# A nanobody against a DUF2147 domain-containing protein

The starting design was a 120-residue nanobody that lay across the strands and loops of its target, a DUF2147 domain-containing protein from Hyphomicrobiales.

Target: MIRRVFGAALAAGLMTASMAAAASPDGKWLTESGKTQVQIAPCGSNYCGTIVWQKTPSNDVKNPDAAKRSRPLVGTEMLSDLSADGDNAWKGKLYNFENGKTYTGKMELTDANTLKLSGCIMGGVICKSQTWRRTK

Starting design: QLQLVESGGGLVQAGGSMRLSCAASGTFKVFAMGWHRQAPGKQRELVARIGNTFITYDDSVKGRFTISRDNTKNTVYLQMNSLKVEDTAVYYCAARVVNTGEGGYAEEYWGQGTQVTVSS

A model of the two together, with the target as the first chain:
């Protein structure tokens, strides 16, 4: 009796999950500047985003806490607590390592491979936005 | 690779307190650590996470649980106060590393779990 349990069944199961992902922010995203990739994944009932790649690896030198400025940006969470806020939209916290500020903002899938991120501070007085592209 | 060793679980009365610990050992740099729990017949769910930028709690534990990290020992703690019977679960430590071998990719490593039982 041959133990051929390499089951094509495992491969078939993985292929069917991909259709649900088209409406999900889960995955790896290239920032607008092209210098950073962020992996978005579930973190509890919400989404979080981790910097997984930089074109030029660097530290968190603008962090308001001086003790944190020697930490690498790769591995740092850029997005946190992204909870559902309508169809294909989420809201939560966005950390901008270029100025050390945390924004309350929104993230929206404008299509399956395009994310619009926008965030404001000071009660909506200062706002920024970016468009990210899915890489995988 | 990376090893996670949980400790501190056991039996406690409702209203009581308990502290879980998780030590990470190995050669990988750990960027975030956290706790998940799985009650009988339920899916594993996030309890708390602490990273370089953010601390996140599940709504059901906010105000009762506190996560903290000792970077000198590469250890994460979960202080659990005002425990309820509904907190009964296996608690799993998780650690996140970034694997650079495929152009950057996050991976999570898991401990074997520690049972927390809250009796009424």
């Amino acid at each position: 009796m041959i133990r051929r349990v390499f089951g094509a069944a495992l491969a078939a199961g993985l292929m069917t999950a991909s259709m649900a992902a088209a409406a999900s922010p889960d995955g790896k995203w290239l920032t607008e500047s092209g210098k950073t990739q962020v992996q978005i994944a579930p973190c509890g009932s919400n989404y979080c985003g981790t910097i997984v790649w930089q074109k030029t690896p660097s530290n968190d030198v603008k962090n308001p806490d001086a003790a944190k400025r020697s930490r690498p940006l790769v591995g740092t969470e850029m997005l946190s607590d992204l909870s559902a806020d309508g169809d294909n939209a989420w809201k939560g916290k966005l950390y901008n390592f270029e100025n050390g500020k945390t924004y309350t903002g929104k993230m929206e899938l404008t299509d399956a491979n395009t994310l619009k991120l926008s965030g404001c501070i000071m009660g909506g007085v200062i706002c920024k936005s970016q468009t990210w592209r899915r890489t995988k | 690779q990376l090893q996670l060793v949980e400790s501190g679980g056991g039996l406690v009365q409702a209203g009581g307190s308990m502290r879980l610990s998780c030590a990470a050992s190995g050669t990988f740099k750990v960027f975030a650590m956290g706790w998940h729990r799985q009650a009988p017949g339920k899916q594993r769910e996030l309890v708390a996470r602490i990273g370089n930028t953010f601390i996140t709690y599940d709504d059901s534990v906010k105000g009762r649980f506190t996560i903290s990290r000792d970077n000198t020992k590469n250890t994460v703690y979960l202080q659990m106060n005002s425990l309820k019977v509904e907190d009964t679960a296996v608690y799993y430590c998780a650690a996140r590393v970034v694997n650079t071998g495929e152009g950057g990719y996050a991976e999570e490593y898991w401990g074997q779990g520690t049972q927390v039982t809250v009796s009424s």

Every structure and binding outcome here came from prediction, not measurement. Numbering runs sequentially along each chain and follows no antibody scheme.

In the binder's CDR2, F54 rested against target E77, S80, K93, Y95 and T102, while T53 and T56 supplied hydrogen bonds. F31 in CDR1 covered target V74 and G75. In CDR3, V98 met target V52 and V74, and the backbones of G104 and A106 hydrogen-bonded to target K28 and Q39, respectively.

Each variant was made by mutating the current lead, the best binder so far, and was compared with it.

## F54L

Versus the starting design, the F54L variant was probably the weaker binder. It could not be placed reliably on the target. Leucine is hydrophobic but lacks the flat ring that lay against target K93 and Y95, suggesting that shape mattered here.

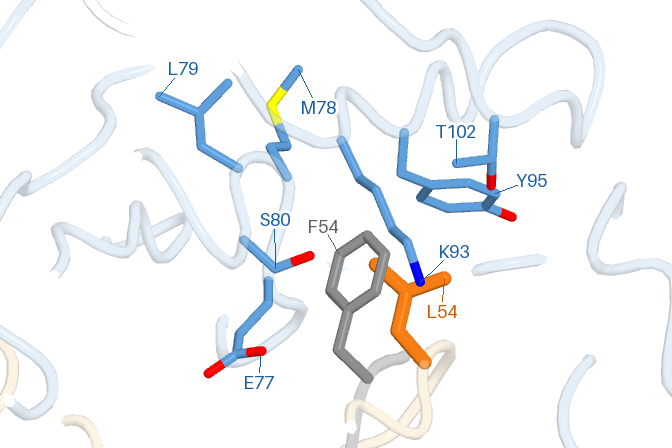
F54L is shown with the old side chain in gray, the new in orange, and target residues including E77, K93 and Y95 in blue. Dashes in these pictures mark polar contacts in a single prediction; a bond that most other predictions lack is treated as absent in the text.

## F54R and G104W

With F54R and G104W, the nanobody was predicted to bind far less strongly. Its position became uncertain. Either a charge replacing the ring near target K93 or bulk replacing the glycine bonded to target K28 could have been responsible.

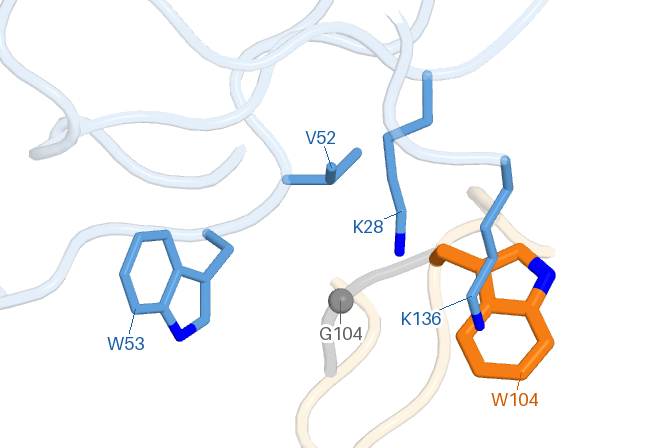
G104W is overlaid on the lead's pose near target K28, V52 and W53.

## F54I and Y105R

F54I with Y105R was expected to weaken binding greatly. No dependable pose emerged. Binder Y105 had only grazed target Q39 and V52, so the missing F54 ring was a natural suspect, though neither mutation was tested alone.

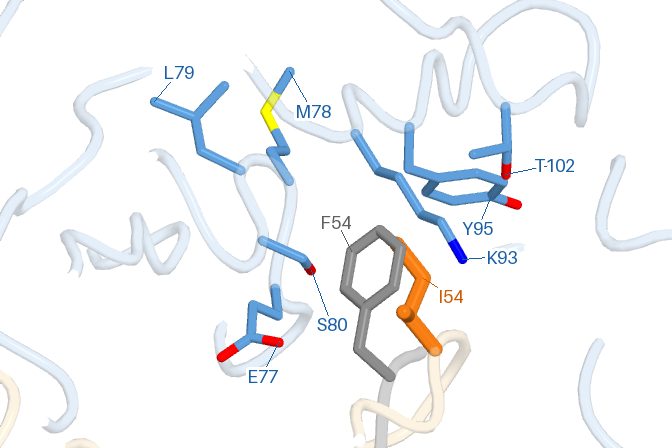
F54I appears among target E77, S80, K93 and Y95.

## F54K, T56N, Y105I and A106R

The variant carrying F54K, T56N, Y105I and A106R was probably a much weaker binder than the current lead. Its placement was unresolved. It removed the ring beside target K93 and altered the hydrogen-bond partner of target S80, but the individual costs could not be separated.

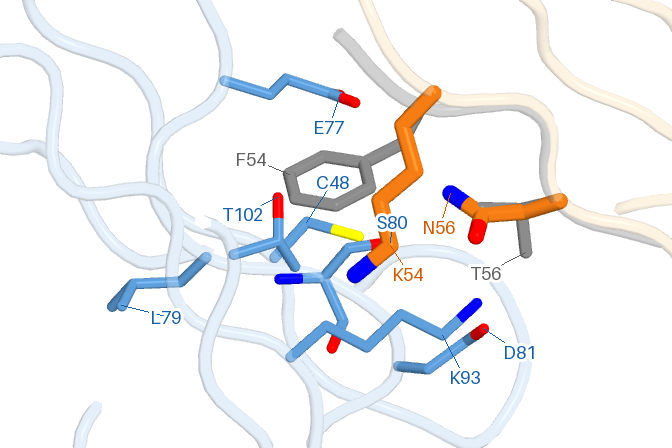
F54K and T56N are overlaid on the lead's pose near target E77, S80 and K93.

## N52Q, T56H, V98F and Y105F

Given N52Q, T56H, V98F and Y105F, the binder was predicted to hold the target far less strongly. It had no reliable pose despite keeping F54. Larger side chains may have crowded the sites where binder T56 met target S80 and binder V98 met target V52 and V74.

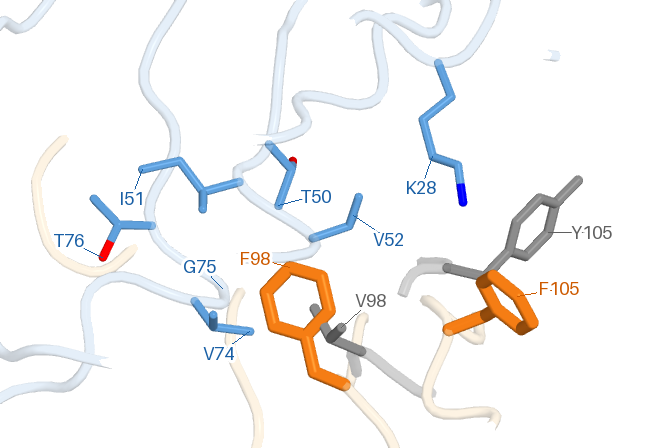
Y105F and V98F are superimposed on the lead's pose beside target K28, V52 and V74.

## R49Y, F54L, G104A and Y105R

R49Y, F54L, G104A and Y105R were together expected to weaken binding sharply. The new contacts were uncertain. The drop exceeded that of F54L alone, implicating the other mutations too, one of which removed a positive charge near target E77.

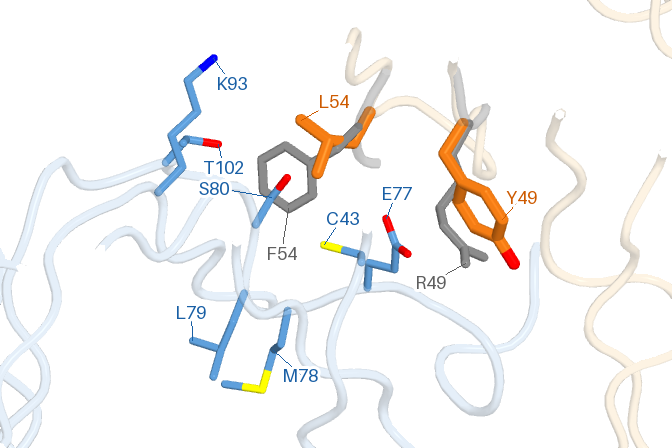
F54L and R49Y are overlaid on the lead's pose near target C43, E77 and K93.

## R49Y, N52W, T56N and G104Q

Against the current lead, the variant with R49Y, N52W, T56N and G104Q was probably the weaker binder. Two mutations replaced residues bonded to target S80 and K28, but without a trustworthy pose the cause remained open.

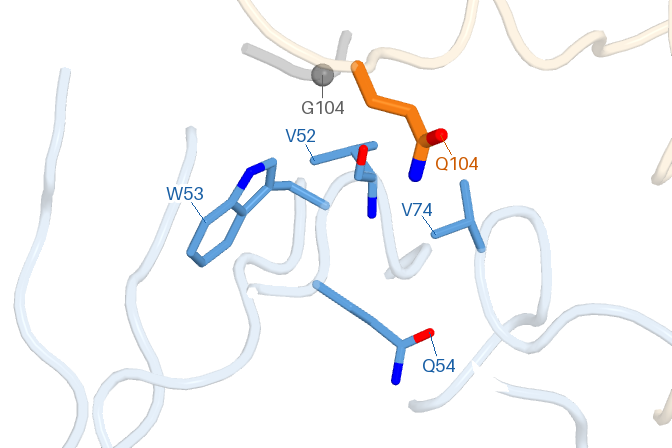
G104Q is laid onto the lead's pose beside target V52, W53 and Q54.

## E102D

With E102D alone, the nanobody was predicted to bind far less strongly. Binder E102 had only brushed target K28, and aspartate keeps the charge on a side chain one carbon shorter. The contacts did not explain the large drop or the loss of a clear pose.

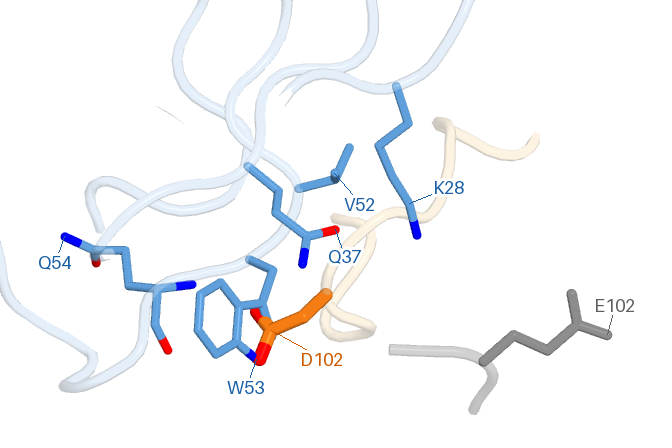
E102D is overlaid on the lead's pose near target K28, Q37 and W53.

## N52A, T53N, T56L and G103I

N52A, T53N, T56L and G103I were expected to weaken binding greatly. The variant found no convincing placement. Leucine could not reproduce threonine's hydrogen bond to target S80, and isoleucine may have restricted the CDR3 loop.

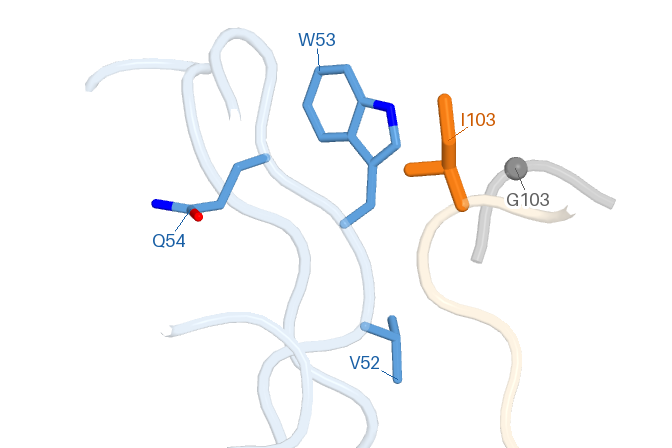
G103I is superimposed on the lead's pose beside target V52, W53 and Q54.

## V98W and G103K

The V98W and G103K variant was probably far weaker in binding than the current lead, which was still the starting design. Its pose was doubtful. As in the variant containing V98F, an aromatic side chain may have been too large beside target V52 and V74, although neither case isolated that position.

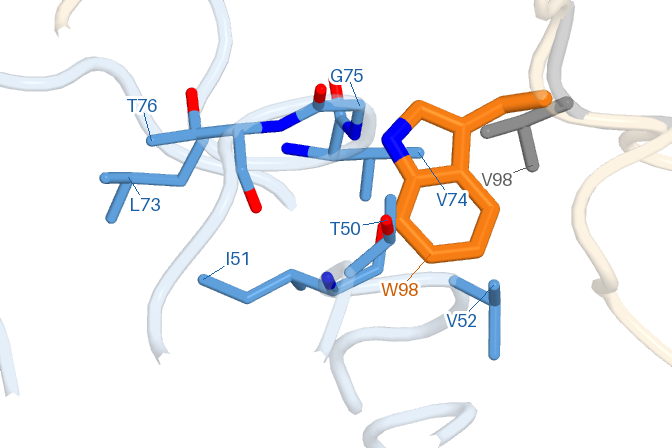
V98W is laid onto the lead's pose near target T50, V52 and V74.

## A106I

With A106I, the nanobody was predicted to bind more strongly, and this variant became the current lead. Isoleucine kept the backbone hydrogen bond to target Q39 and added packing against target Q39 and V52, plausibly covering surface that alanine could not reach.

Contacts also shifted elsewhere. Binder F31 traded target V74 for T50, binder N52 bonded to the backbone of target G75, and binder T53 leaned on target E77. Binder R96 lost its bond to target T50, while binder R69 no longer sat near the like charge of target R71.

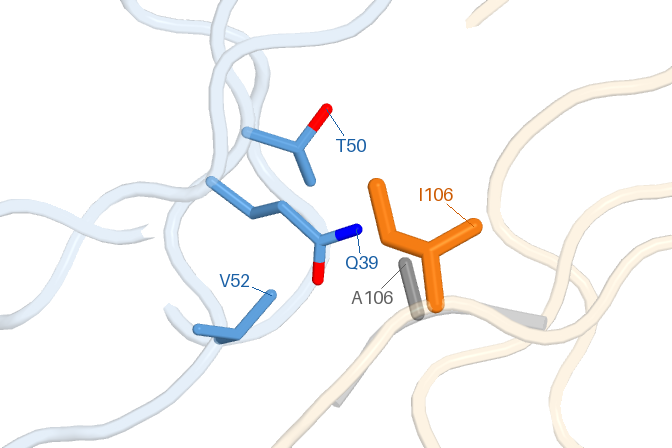
A106I is shown with target Q39, T50 and V52.

## E102W

E102W was expected to weaken binding. In the new lead, the backbone of binder E102 bonded to target K28, and tryptophan preserved that bond. The contacts again left the preference for glutamate unexplained.

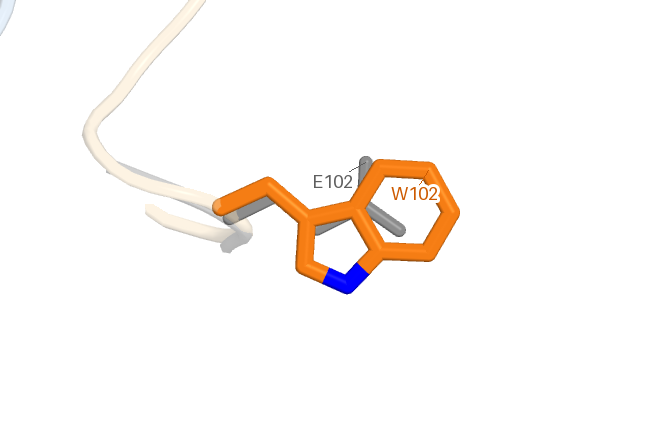
E102W is shown with no target residue near enough to draw.

## N52L, T53R, T56H and G103W

Versus the current lead, the variant with N52L, T53R, T56H and G103W was probably a far weaker binder. All the replaced residues had made hydrogen bonds: N52 to target R71 and G75, T53 to target E77, T56 to target D81, and G103 to target K28. Disturbing this network may be why no clear pose remained.

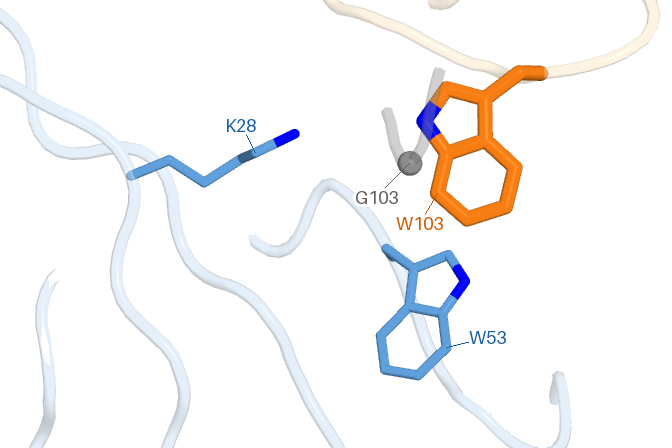
G103W is overlaid on the lead's pose beside target K28 and W53.

## F31Y and T53V

Carrying F31Y and T53V, the nanobody was predicted to bind more strongly, and both mutations joined the current lead. Binder Y31 lay against target V74 and G75, where phenylalanine had met T50 and G75. Valine, shaped like threonine but nonpolar, gave up the bond to the target's E77 backbone and the packing on that residue, yet stayed against target Y95.

Nearby, binder N52 exchanged its bond to target G75 for new ones to target R71 and T76, and binder F54 reached target M78. This resettling may have supplied the gain, which could not be assigned to either mutation.

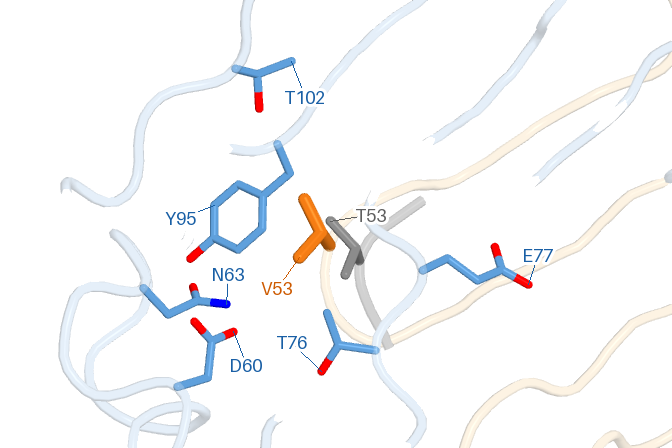
T53V appears among target T76, E77, Y95 and T102.

## F54H and T56N

F54H with T56N was expected to weaken binding greatly. Histidine gained a hydrogen bond to the target's E77 backbone, and asparagine bonded to target D81 as well as S80. However, the smaller, more polar ring lost contact with target M78, Y95 and T102. The extra hydrogen bonds apparently did not repay the lost packing.

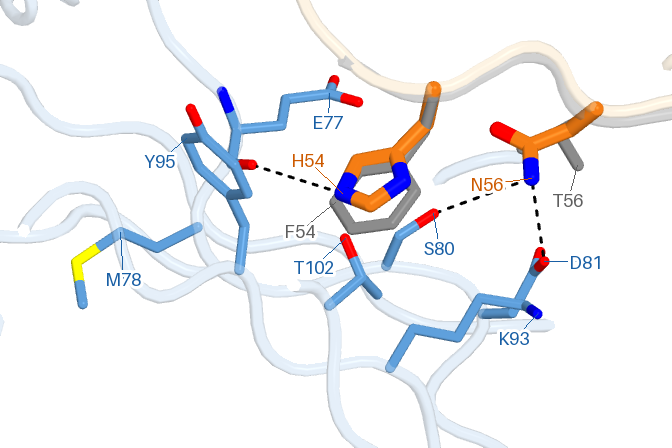
F54H and T56N are shown with target E77, S80, D81, K93 and Y95.

## I55T, T56S, V97T and G103N

The variant with I55T, T56S, V97T and G103N was probably a stronger binder than the current lead, and it took over that role. Binder S56 bonded to target D81, where threonine had bonded to S80. Binder positions 55 and 97 made no lasting target contact before or after, and N103 only skimmed target K28. These small differences did not clearly explain the gain.

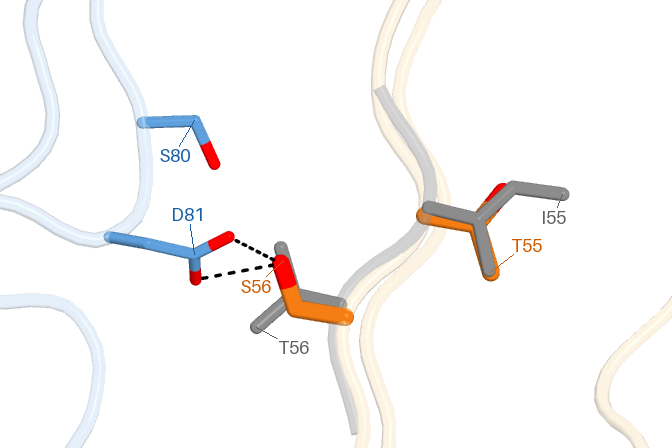
T56S and I55T are shown with target S80 and D81.

## Y31F and I106L

With Y31F and I106L, the nanobody was predicted to bind about as strongly, so the current lead stayed. Phenylalanine kept target G75 but lost V74, while leucine retained the contacts with target Q39 and T50 and added V52. Both mutations may have been neutral, or their effects may have cancelled.

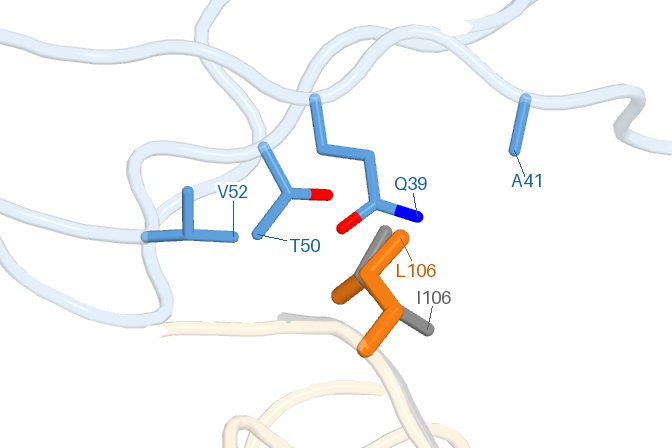
I106L appears beside target Q39, A41, T50 and V52.

## The final design

The best design overall carried F31Y, T53V, I55T, T56S, V97T, G103N and A106I. It was predicted to bind far more strongly than the starting design, with a confidently modelled interface.

Final design: QLQLVESGGGLVQAGGSMRLSCAASGTFKVYAMGWHRQAPGKQRELVARIGNVFTSYDDSVKGRFTISRDNTKNTVYLQMNSLKVEDTAVYYCAARTVNTGENGYIEEYWGQGTQVTVSS

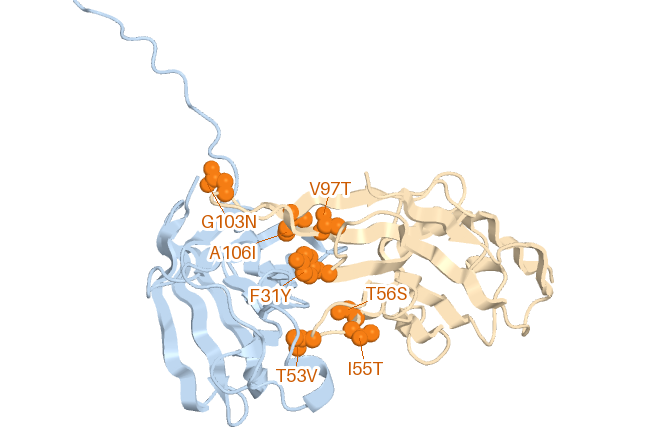
The final complex is shown with the target in pale blue, the binder in pale orange, and side chains changed from the start as orange spheres.

## What this target wants from a binder

The predictions favored phenylalanine at binder position 54, spread against target M78, S80, K93, L94, Y95 and T102. Every variant that replaced it fared worse, although only leucine was tested alone. Around it, the favored design had valine at 53 against target Y95, a small hydroxyl side chain at 56 bonded to target D81, R49 in a salt bridge with target E77, and the N52 backbone bonded to target R71.

In CDR3, the predictions favored an aliphatic side chain larger than alanine at 106, isoleucine or probably leucine, against target Q39 and T50. Glutamate was preferred at binder position 102 for reasons that stayed unclear. Every lead kept binder V98 against the target and the small G104 beside target K28, along with an aromatic ring at CDR1 position 31 over target G75.

The predictions argued against trading the F54 ring's packing for hydrogen bonds or charge. They also discouraged bulky residues at binder positions 98, 103 and 104, though that evidence came only from combined mutations.